# Substitutions in an antibody Fv against a Luteimonas DUF2188 protein

The target was a DUF2188 domain-containing protein from Luteimonas.

Target sequence: MSRELIEIEAVGDGWLVRSGDACQVFVTKFQAIEQAYMLATRRYVQTGCPTGVQVPVSGSGPVIVGTCG

Starting Fv, numbered sequentially along each chain: VH: EVQLVESGGDLVKPGGSLKLSCAASGFTSEYYLDSWVRQTPDKRLEWVATISGDGSMTYYPDTVKGRFTISRDNAKNTLYLQMSSLKSEDTAMYYCTRESVLYVEEFLEDLYWGQGTSVTVSS VL: NIMMTQSPSSLAVSAGEKVTMNCKSSQSLFNILFGKNSLAWYQQKPGQSPKLLIYWASTRDSGVPDRFTGSGSGTDFTLTISSVQTEDLAVYYCHQRLSFSSSTFGGGTKLEIK

Computed backbone of the complex, before any changes:
Amino acid sequence: MSRELIEIEAVGDGWLVRSGDACQVFVTKFQAIEQAYMLATRRYVQTGCPTGVQVPVSGSGPVIVGTCG
Amino acid sequence: EVQLVESGGDLVKPGGSLKLSCAASGFTSEYYLDSWVRQTPDKRLEWVATISGDGSMTYYPDTVKGRFTISRDNAKNTLYLQMSSLKSEDTAMYYCTRESVLYVEEFLEDLYWGQGTSVTVSS
Amino acid sequence: NIMMTQSPSSLAVSAGEKVTMNCKSSQSLFNILFGKNSLAWYQQKPGQSPKLLIYWASTRDSGVPDRFTGSGSGTDFTLTISSVQTEDLAVYYCHQRLSFSSSTFGGGTKLEIK
């Protein structure tokens, strides 16, 4: 069973949260993180599919920082 | 190496105002929350405010909402707590804290407390 | 609002004895995002600020002696000190942070050494 990653990415003037084909841009990275955590939790509860959140970290690149399942 | 230092605690009268400061140094994380936590004379610990590292998100319990304002100046690496309409029950040692918002083991152990600054509200 | 209740409020034991103290939350502290309970234990020695001992209910912070053990899940948690030392004189607090907007401490358990 593969894990669905909710991905956060810095873009232009904002922060993109991507979940499969869907995406939404937020003004700040903390808004994006909070929404990504909520989405990963909600998706897992609704579908039973393992989920996770990936965040860009300066100097390290993308890091998986939270997982459901 | 990493350090949080509170200041600005004082004796004030009921109804008065006071601004606390917390200087942060030695930190490298970009993904953190800063909080104020107070310890009353009976040794109970009570959370009073939280702010995100970029200042975009703030949270308060009902006990201080509308009276206390958390803010930050990232150019100075300094956290603030503006307190107004002070009551005797606000008498406490005020600590600032910093913690990670990333839910991985290597980041969760980054939880730091300052030494505290004393606030007394008395007539 | 999540309530945290600690028991006992105080206890006194001889050095070398085993100590158990309890923490109960009004709702589950299980964090689905990490599969762990968002419960920490703090030690506060006289005249000092609180120091983290245990996070995620059972993980010791760096440098914490292995005589300190955290256990439990959901709403019921326990801190055990297997052989109390004189330097363990402190008040012990449990703490929850289930979300960015929620933070609650228990009332504390004062440990005294006879």

All structures and changes in binding were computed, and none was checked by experiment.

## 1. Heavy L102R

Heavy L102R, in CDR-H3, ranked lower than the starting sequence and was not kept. The leucine had packed against V65 on a target strand, whereas the variant could not be placed reliably. A long, charged side chain probably suited this nonpolar patch poorly.

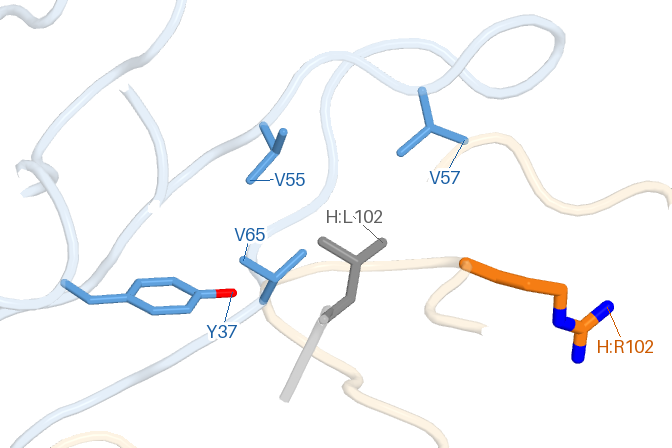
Heavy L102R overlaid on the parent pose near target Y37, V55, V57 and V65, with the old side chain gray, the new one orange and target residues blue. The close-ups each come from a single predicted structure, whose polar contacts are dashed; the text goes by what most predictions agree on, which may be fewer bonds.

## 2. Heavy M57L

Predicted binding was improved by heavy M57L in CDR-H2, and the variant became the parent sequence. Methionine had only grazed F30, Q31 and E34 on the target helix. Leucine packed against F30, suggesting that the less flexible, branched side chain sat better on this ring.

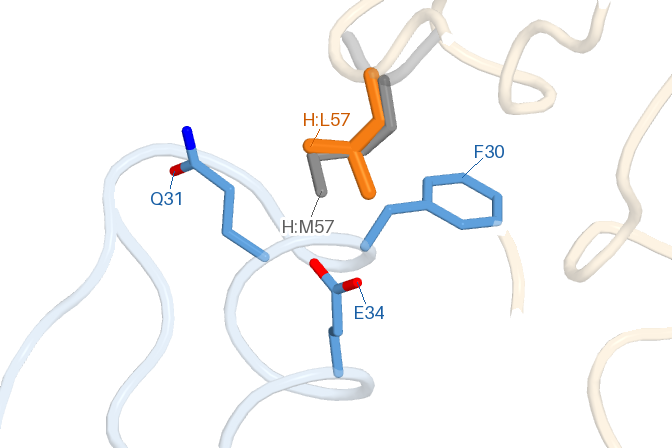
Heavy M57L beside target F30, Q31 and E34.

## 3. Heavy Y103K and light I32L

With heavy Y103K in CDR-H3 and light I32L in CDR-L1, predicted affinity decreased sharply, and the pair was discarded. Heavy Y103 had lightly touched target Y37 and V65, while light I32 had packed against target T41 and Y44. No dependable pose emerged. The lysine, which brought charge to a largely nonpolar surface, was the likelier cause, although it was not tested alone.

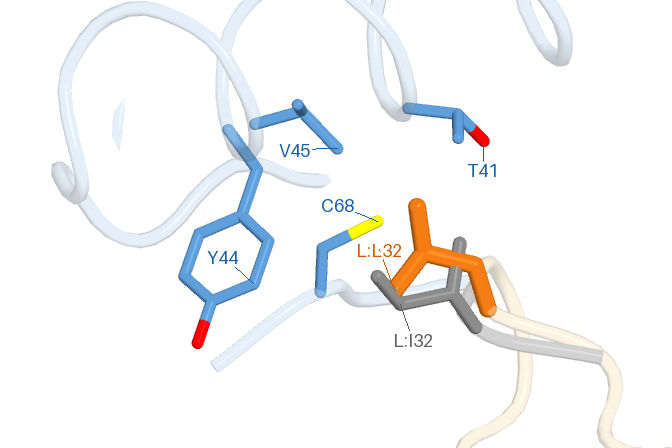
Light I32L overlaid on the parent pose near target T41, Y44, V45 and C68.

## 4. Heavy V101I and light I32L

Heavy V101I in CDR-H3, combined with light I32L, ranked higher, and both were carried forward. Heavy I101 retained the valine's packing on target F30 and its backbone hydrogen bond to target Y37, and the extra carbon brought target I33 within reach. Light L32 met target T41 and Y44 as isoleucine had.

Nearby, heavy Y31 gained a hydrogen bond to target K29 but left V55, and heavy L57 added packing on target E34. Fuller coverage of the helix may explain the gain. The result also showed that light L32 could be accommodated, pointing further to the lysine in trial 3.

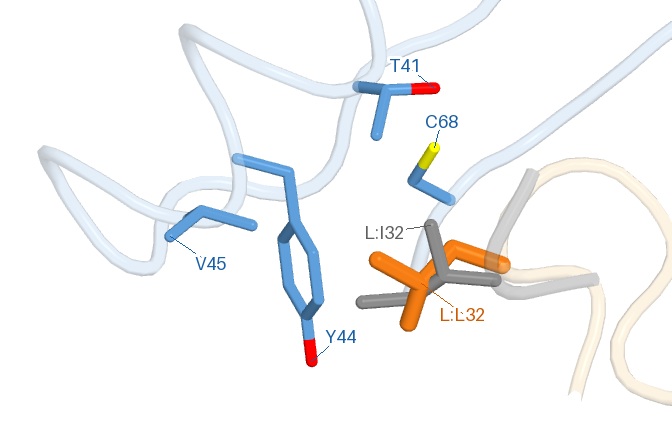
Light I32L beside target T41, Y44, V45 and C68.

## 5. Heavy Y32Q, G53Q and Y103F

Heavy Y32Q, G53Q and Y103F, one in each heavy CDR, were together computed to be strongly unfavorable and were dropped. Heavy Y32 and G53 had brushed target F30, and heavy Y103 had brushed target V65. The Fv adopted a different pose, with heavy Q32 against target T41, heavy Q53 making a backbone hydrogen bond to target Y37, and heavy F103 lacking a stable contact. Glutamine may have been too large for the glycine's place near target F30, but the effects could not be separated.

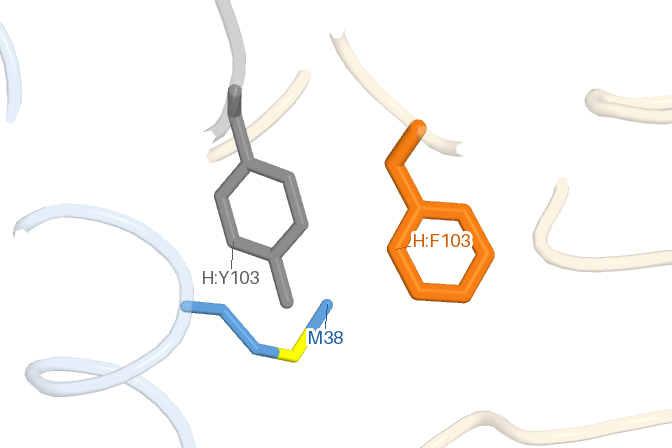
Heavy Y103F near target M38, with the parent overlaid on the variant's pose.

## 6. Heavy V104T, L108P and D110E

Predicted affinity increased with heavy V104T, L108P and D110E, all in CDR-H3, giving a new parent sequence. Valine had packed on target V65, whereas threonine only skimmed V63 and V65. Heavy positions 108 and 110 made no lasting target contact before or after.

Heavy E106 gained a hydrogen bond to target S60, while heavy Y31 lost packing on target V57 and heavy I101 lost it on target I33. These contacts did not clearly explain the gain. Proline may have stiffened the loop in a useful shape.

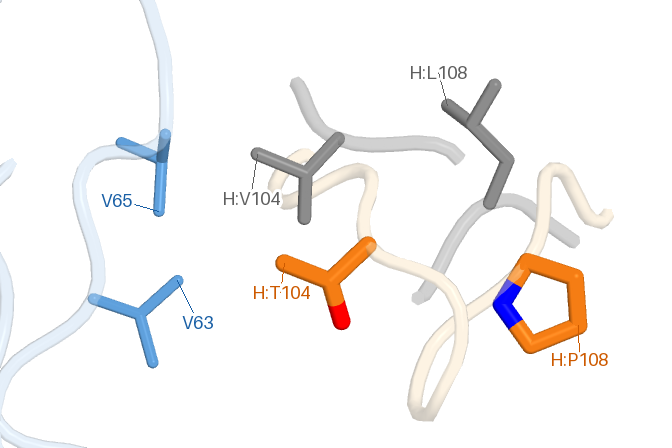
Heavy V104T and L108P with target V63 and V65, the parent overlaid on the variant's pose.

## 7. Heavy E109Y

Heavy E109Y in CDR-H3 made the Fv much less likely to bind, by the model, so the glutamate stayed. Neither residue contacted the target consistently. Elsewhere, the hydrogen bond from heavy E106 to target S60 disappeared, as did packing of heavy F107 on target V57 and light L33 on target V53. Gains, including a salt bridge from heavy E30 to target K29, did not compensate. The effect was presumably indirect, perhaps through loop shape or the lost charge.

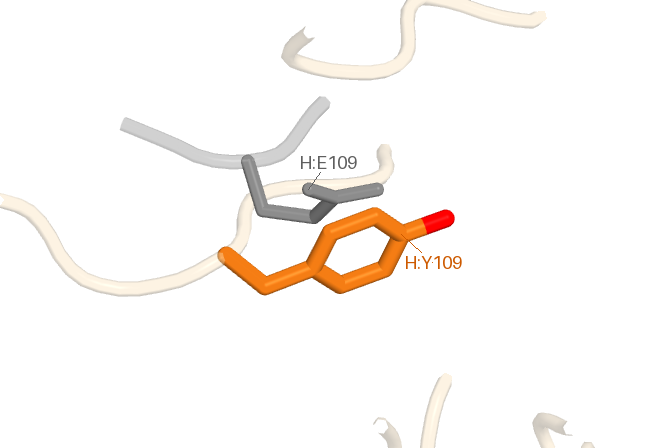
Heavy E109Y, with no target residue close enough to be drawn.

## 8. Heavy L102R, heavy F107Y and light L33F

Heavy L102R and F107Y in CDR-H3, with light L33F in CDR-L1, ranked far lower and were set aside. In the parent sequence, heavy L102 covered target V55 and V65, and heavy F107 rested on target V57. Light L33 fitted among target Y37, V53 and G66 to C68, with a backbone hydrogen bond to T67. The variant's pose was uncertain. The arginine had already ranked lower alone, and a phenyl ring may also have crowded the light L33 site.

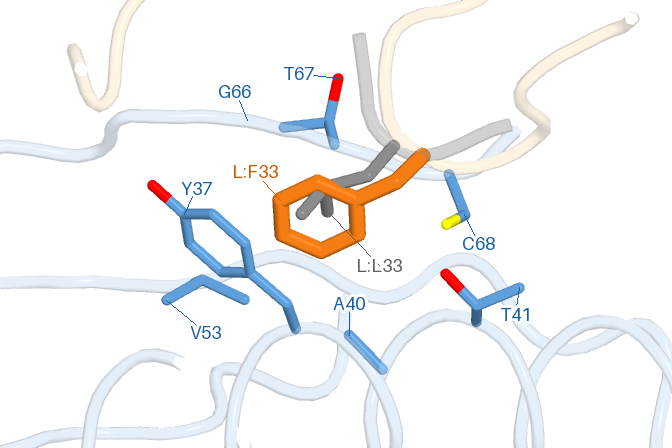
Light L33F overlaid on the parent pose among target Y37, V53, G66, T67 and C68.

## 9. Heavy Y32F and light F100K

Predicted binding was greatly reduced by heavy Y32F in CDR-H1 and light F100K in CDR-L3, and neither was retained. Heavy position 32 stayed in marginal contact with target F30. Light F100 had packed on target E34 and Y37, but lysine only grazed E34 and formed no salt bridge. Losing the aromatic packing was the more plausible cause, and new polar contacts from heavy E30 to target K29 and S58 did not rescue the variant.

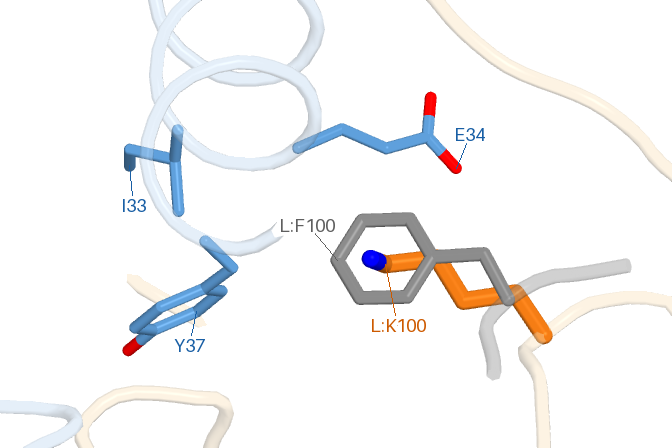
Light F100K beside target I33, E34 and Y37.

## 10. Heavy L57D and light F34N

Heavy L57D in CDR-H2 and light F34N in CDR-L1 ranked far higher, and this variant became the parent sequence. Leucine had lain against target F30, Q31 and E34. Aspartate instead packed against and hydrogen-bonded to T28, in the loop just before the target helix, where a small polar group plausibly fitted well. Light N34 gave up the phenylalanine's packing on target Y37 and G66 and only brushed T67.

Heavy E30 gained hydrogen bonds to target S58, and heavy Y31 regained target V55. Hydrogen bonds from heavy Y31, S56 and Y59 to target K29, T28 and E34, respectively, were lost. Less bulk may have let the Fv settle better, but neither substitution could be credited alone.

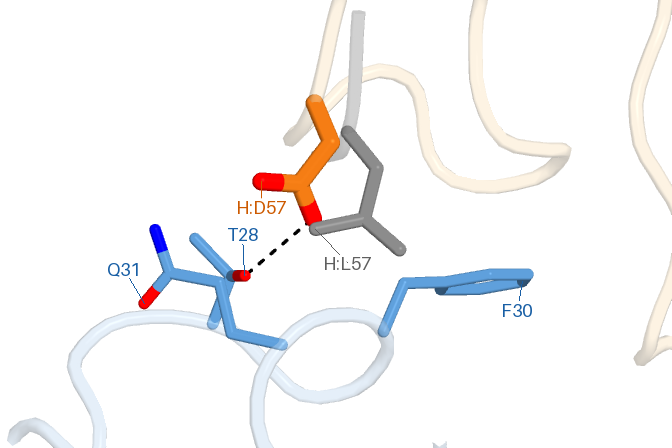
Heavy L57D near target T28, F30 and Q31, with the parent overlaid on the variant's pose.

## 11. Heavy Y31F, heavy Y103P and light L32V

The combination of heavy Y31F, heavy Y103P and light L32V was computed to be highly unfavorable and was rejected. No reliable pose was found. In CDR-H1, heavy Y31 had packed on target K29, I33 and V55 and hydrogen-bonded to the P56 backbone, a bond phenylalanine's side chain cannot make. Heavy Y103 had packed on target Y37 and paired backbone to backbone with V65, which proline could disrupt. Valine shortened the light-chain side chain facing target T41 and Y44. Any of these could have contributed.

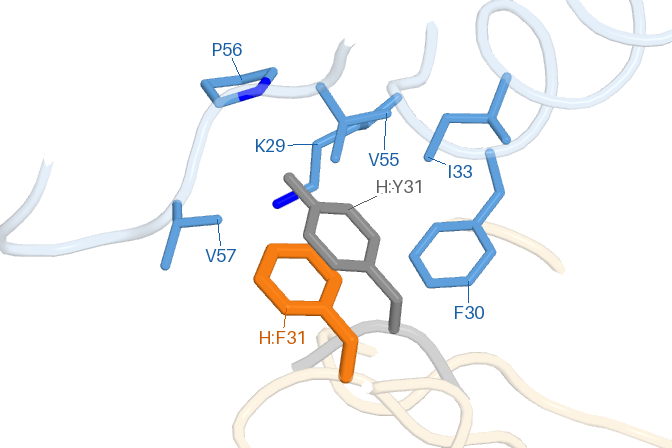
Heavy Y31F overlaid on the parent pose near target K29, I33, V55 and P56.

## 12. Heavy Y31W, S56K and D57Y

Predicted affinity decreased markedly with heavy Y31W in CDR-H1 and heavy S56K and D57Y in CDR-H2, leaving the parent sequence in place. Tryptophan kept the packing on target K29, I33 and V55 but lost the hydrogen bond to P56. Lysine contacted target T28 as serine had, while heavy Y57 traded the T28 hydrogen bond for packing on target F30. The pose shifted, and heavy E30 lost its bond to the target S58 backbone. Added bulk apparently could not replace these polar contacts.

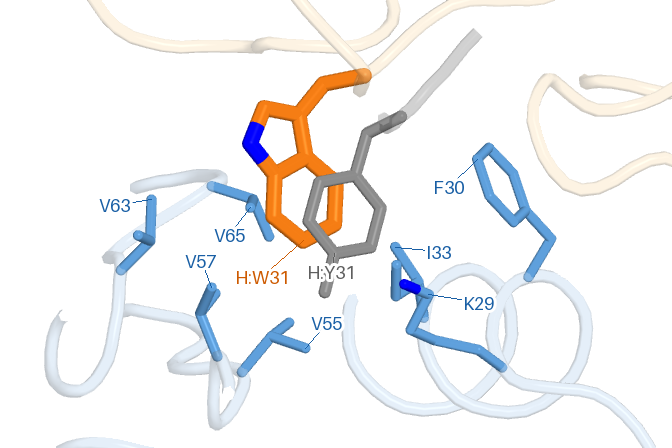
Heavy Y31W beside target K29, I33, V55 and V57.

## 13. Heavy S52M, light L32Y and light F100N

By the model, the Fv was far less likely to bind with heavy S52M, light L32Y and light F100N, and none was kept. The original residues had all met the target helix: heavy S52 at F30, light L32 at T41 and Y44, and light F100 at F30, E34 and Y37. In a different pose, their replacements contacted target C23, R42 and D21, respectively. Two enlarged side chains and the loss of the light F100 ring probably spoiled the original fit.

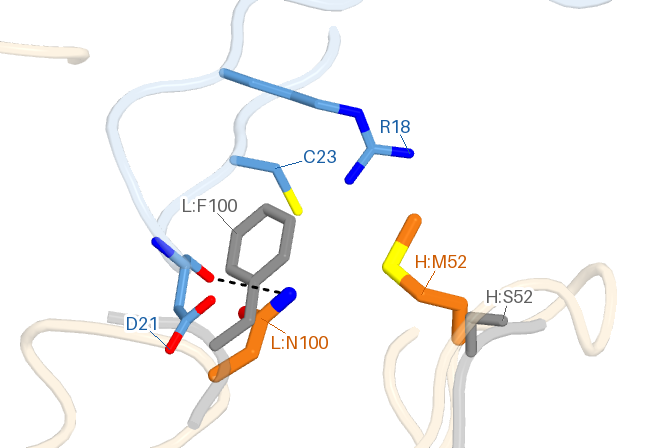
Light F100N and heavy S52M near target R18, D21 and C23, with the parent overlaid on the variant's pose.

## 14. Heavy Y31N and light L33Y

Heavy Y31N with light L33Y ranked much lower and was not adopted. The variant had no well-defined pose. Asparagine was probably too short to reproduce the tyrosine's packing and its bond to target P56. Light L33 had sat between target Y37 and C68, hydrogen-bonded to the T67 backbone, and an aromatic ring there again accompanied a large drop, though again alongside another change.

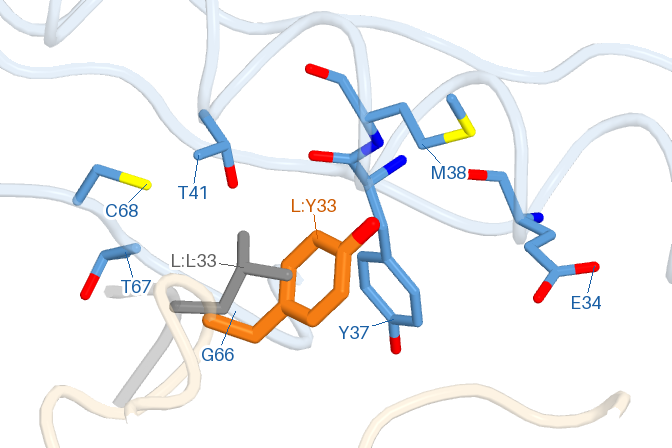
Light L33Y overlaid on the parent pose near target Y37, T41, T67 and C68.

## 15. Light L32S

Light L32S alone greatly reduced predicted binding, so leucine was retained. Leucine had packed on both T41 and Y44 of the target helix, whereas serine reached only T41. Nonpolar coverage of the Y44 ring therefore appeared important.

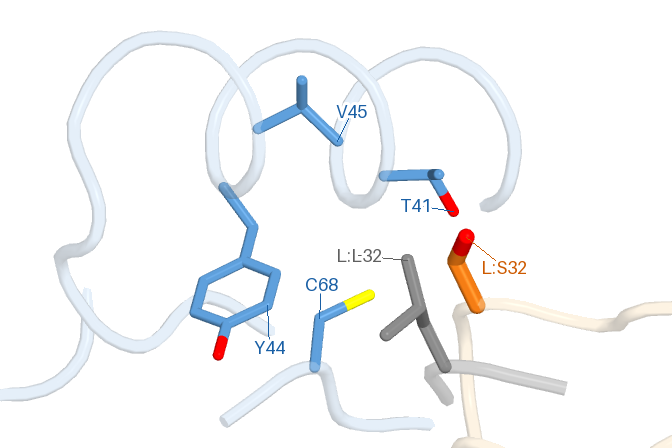
Light L32S beside target T41, Y44, V45 and C68.

## Final design and what the target favors

The best design came from trial 10 and ranked far higher than the start, with a confidently predicted interface. It carried heavy M57D, V101I, V104T, L108P and D110E, and light I32L and F34N.

Final sequence: VH: EVQLVESGGDLVKPGGSLKLSCAASGFTSEYYLDSWVRQTPDKRLEWVATISGDGSDTYYPDTVKGRFTISRDNAKNTLYLQMSSLKSEDTAMYYCTRESILYTEEFPEELYWGQGTSVTVSS VL: NIMMTQSPSSLAVSAGEKVTMNCKSSQSLFNLLNGKNSLAWYQQKPGQSPKLLIYWASTRDSGVPDRFTGSGSGTDFTLTISSVQTEDLAVYYCHQRLSFSSSTFGGGTKLEIK

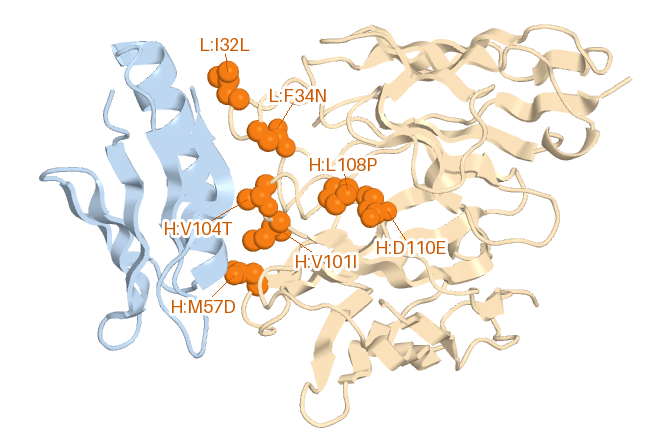
The final complex, with the target pale blue, the Fv pale orange and side chains differing from the start shown as orange spheres.

The predictions favored nonpolar coverage of the target helix and neighboring strand. Heavy I101 covered target F30 and I33, heavy L102 covered V65, and aromatic heavy Y103 and light F100 met Y37. Leucine suited light position 33, between target Y37 and C68, and light position 32, against T41 and Y44, where isoleucine also fitted. Backbone hydrogen bonds tied heavy Y103 to target V65 and light L33 to target T67.

Toward the target's loops, the predictions favored polar groups: heavy E30 at K29 and S58, heavy Y31 at the P56 backbone, and heavy D57 at T28, the last introduced together with the smaller light N34.

Heavy L102R, heavy E109Y and light L32S were each disfavored alone, E109Y despite making no direct contact. Combined substitutions argued less directly against lysine at heavy 103 or light 100, aromatic rings at light 33, larger residues at heavy 52 and 53, and any of the tested replacements for heavy Y31.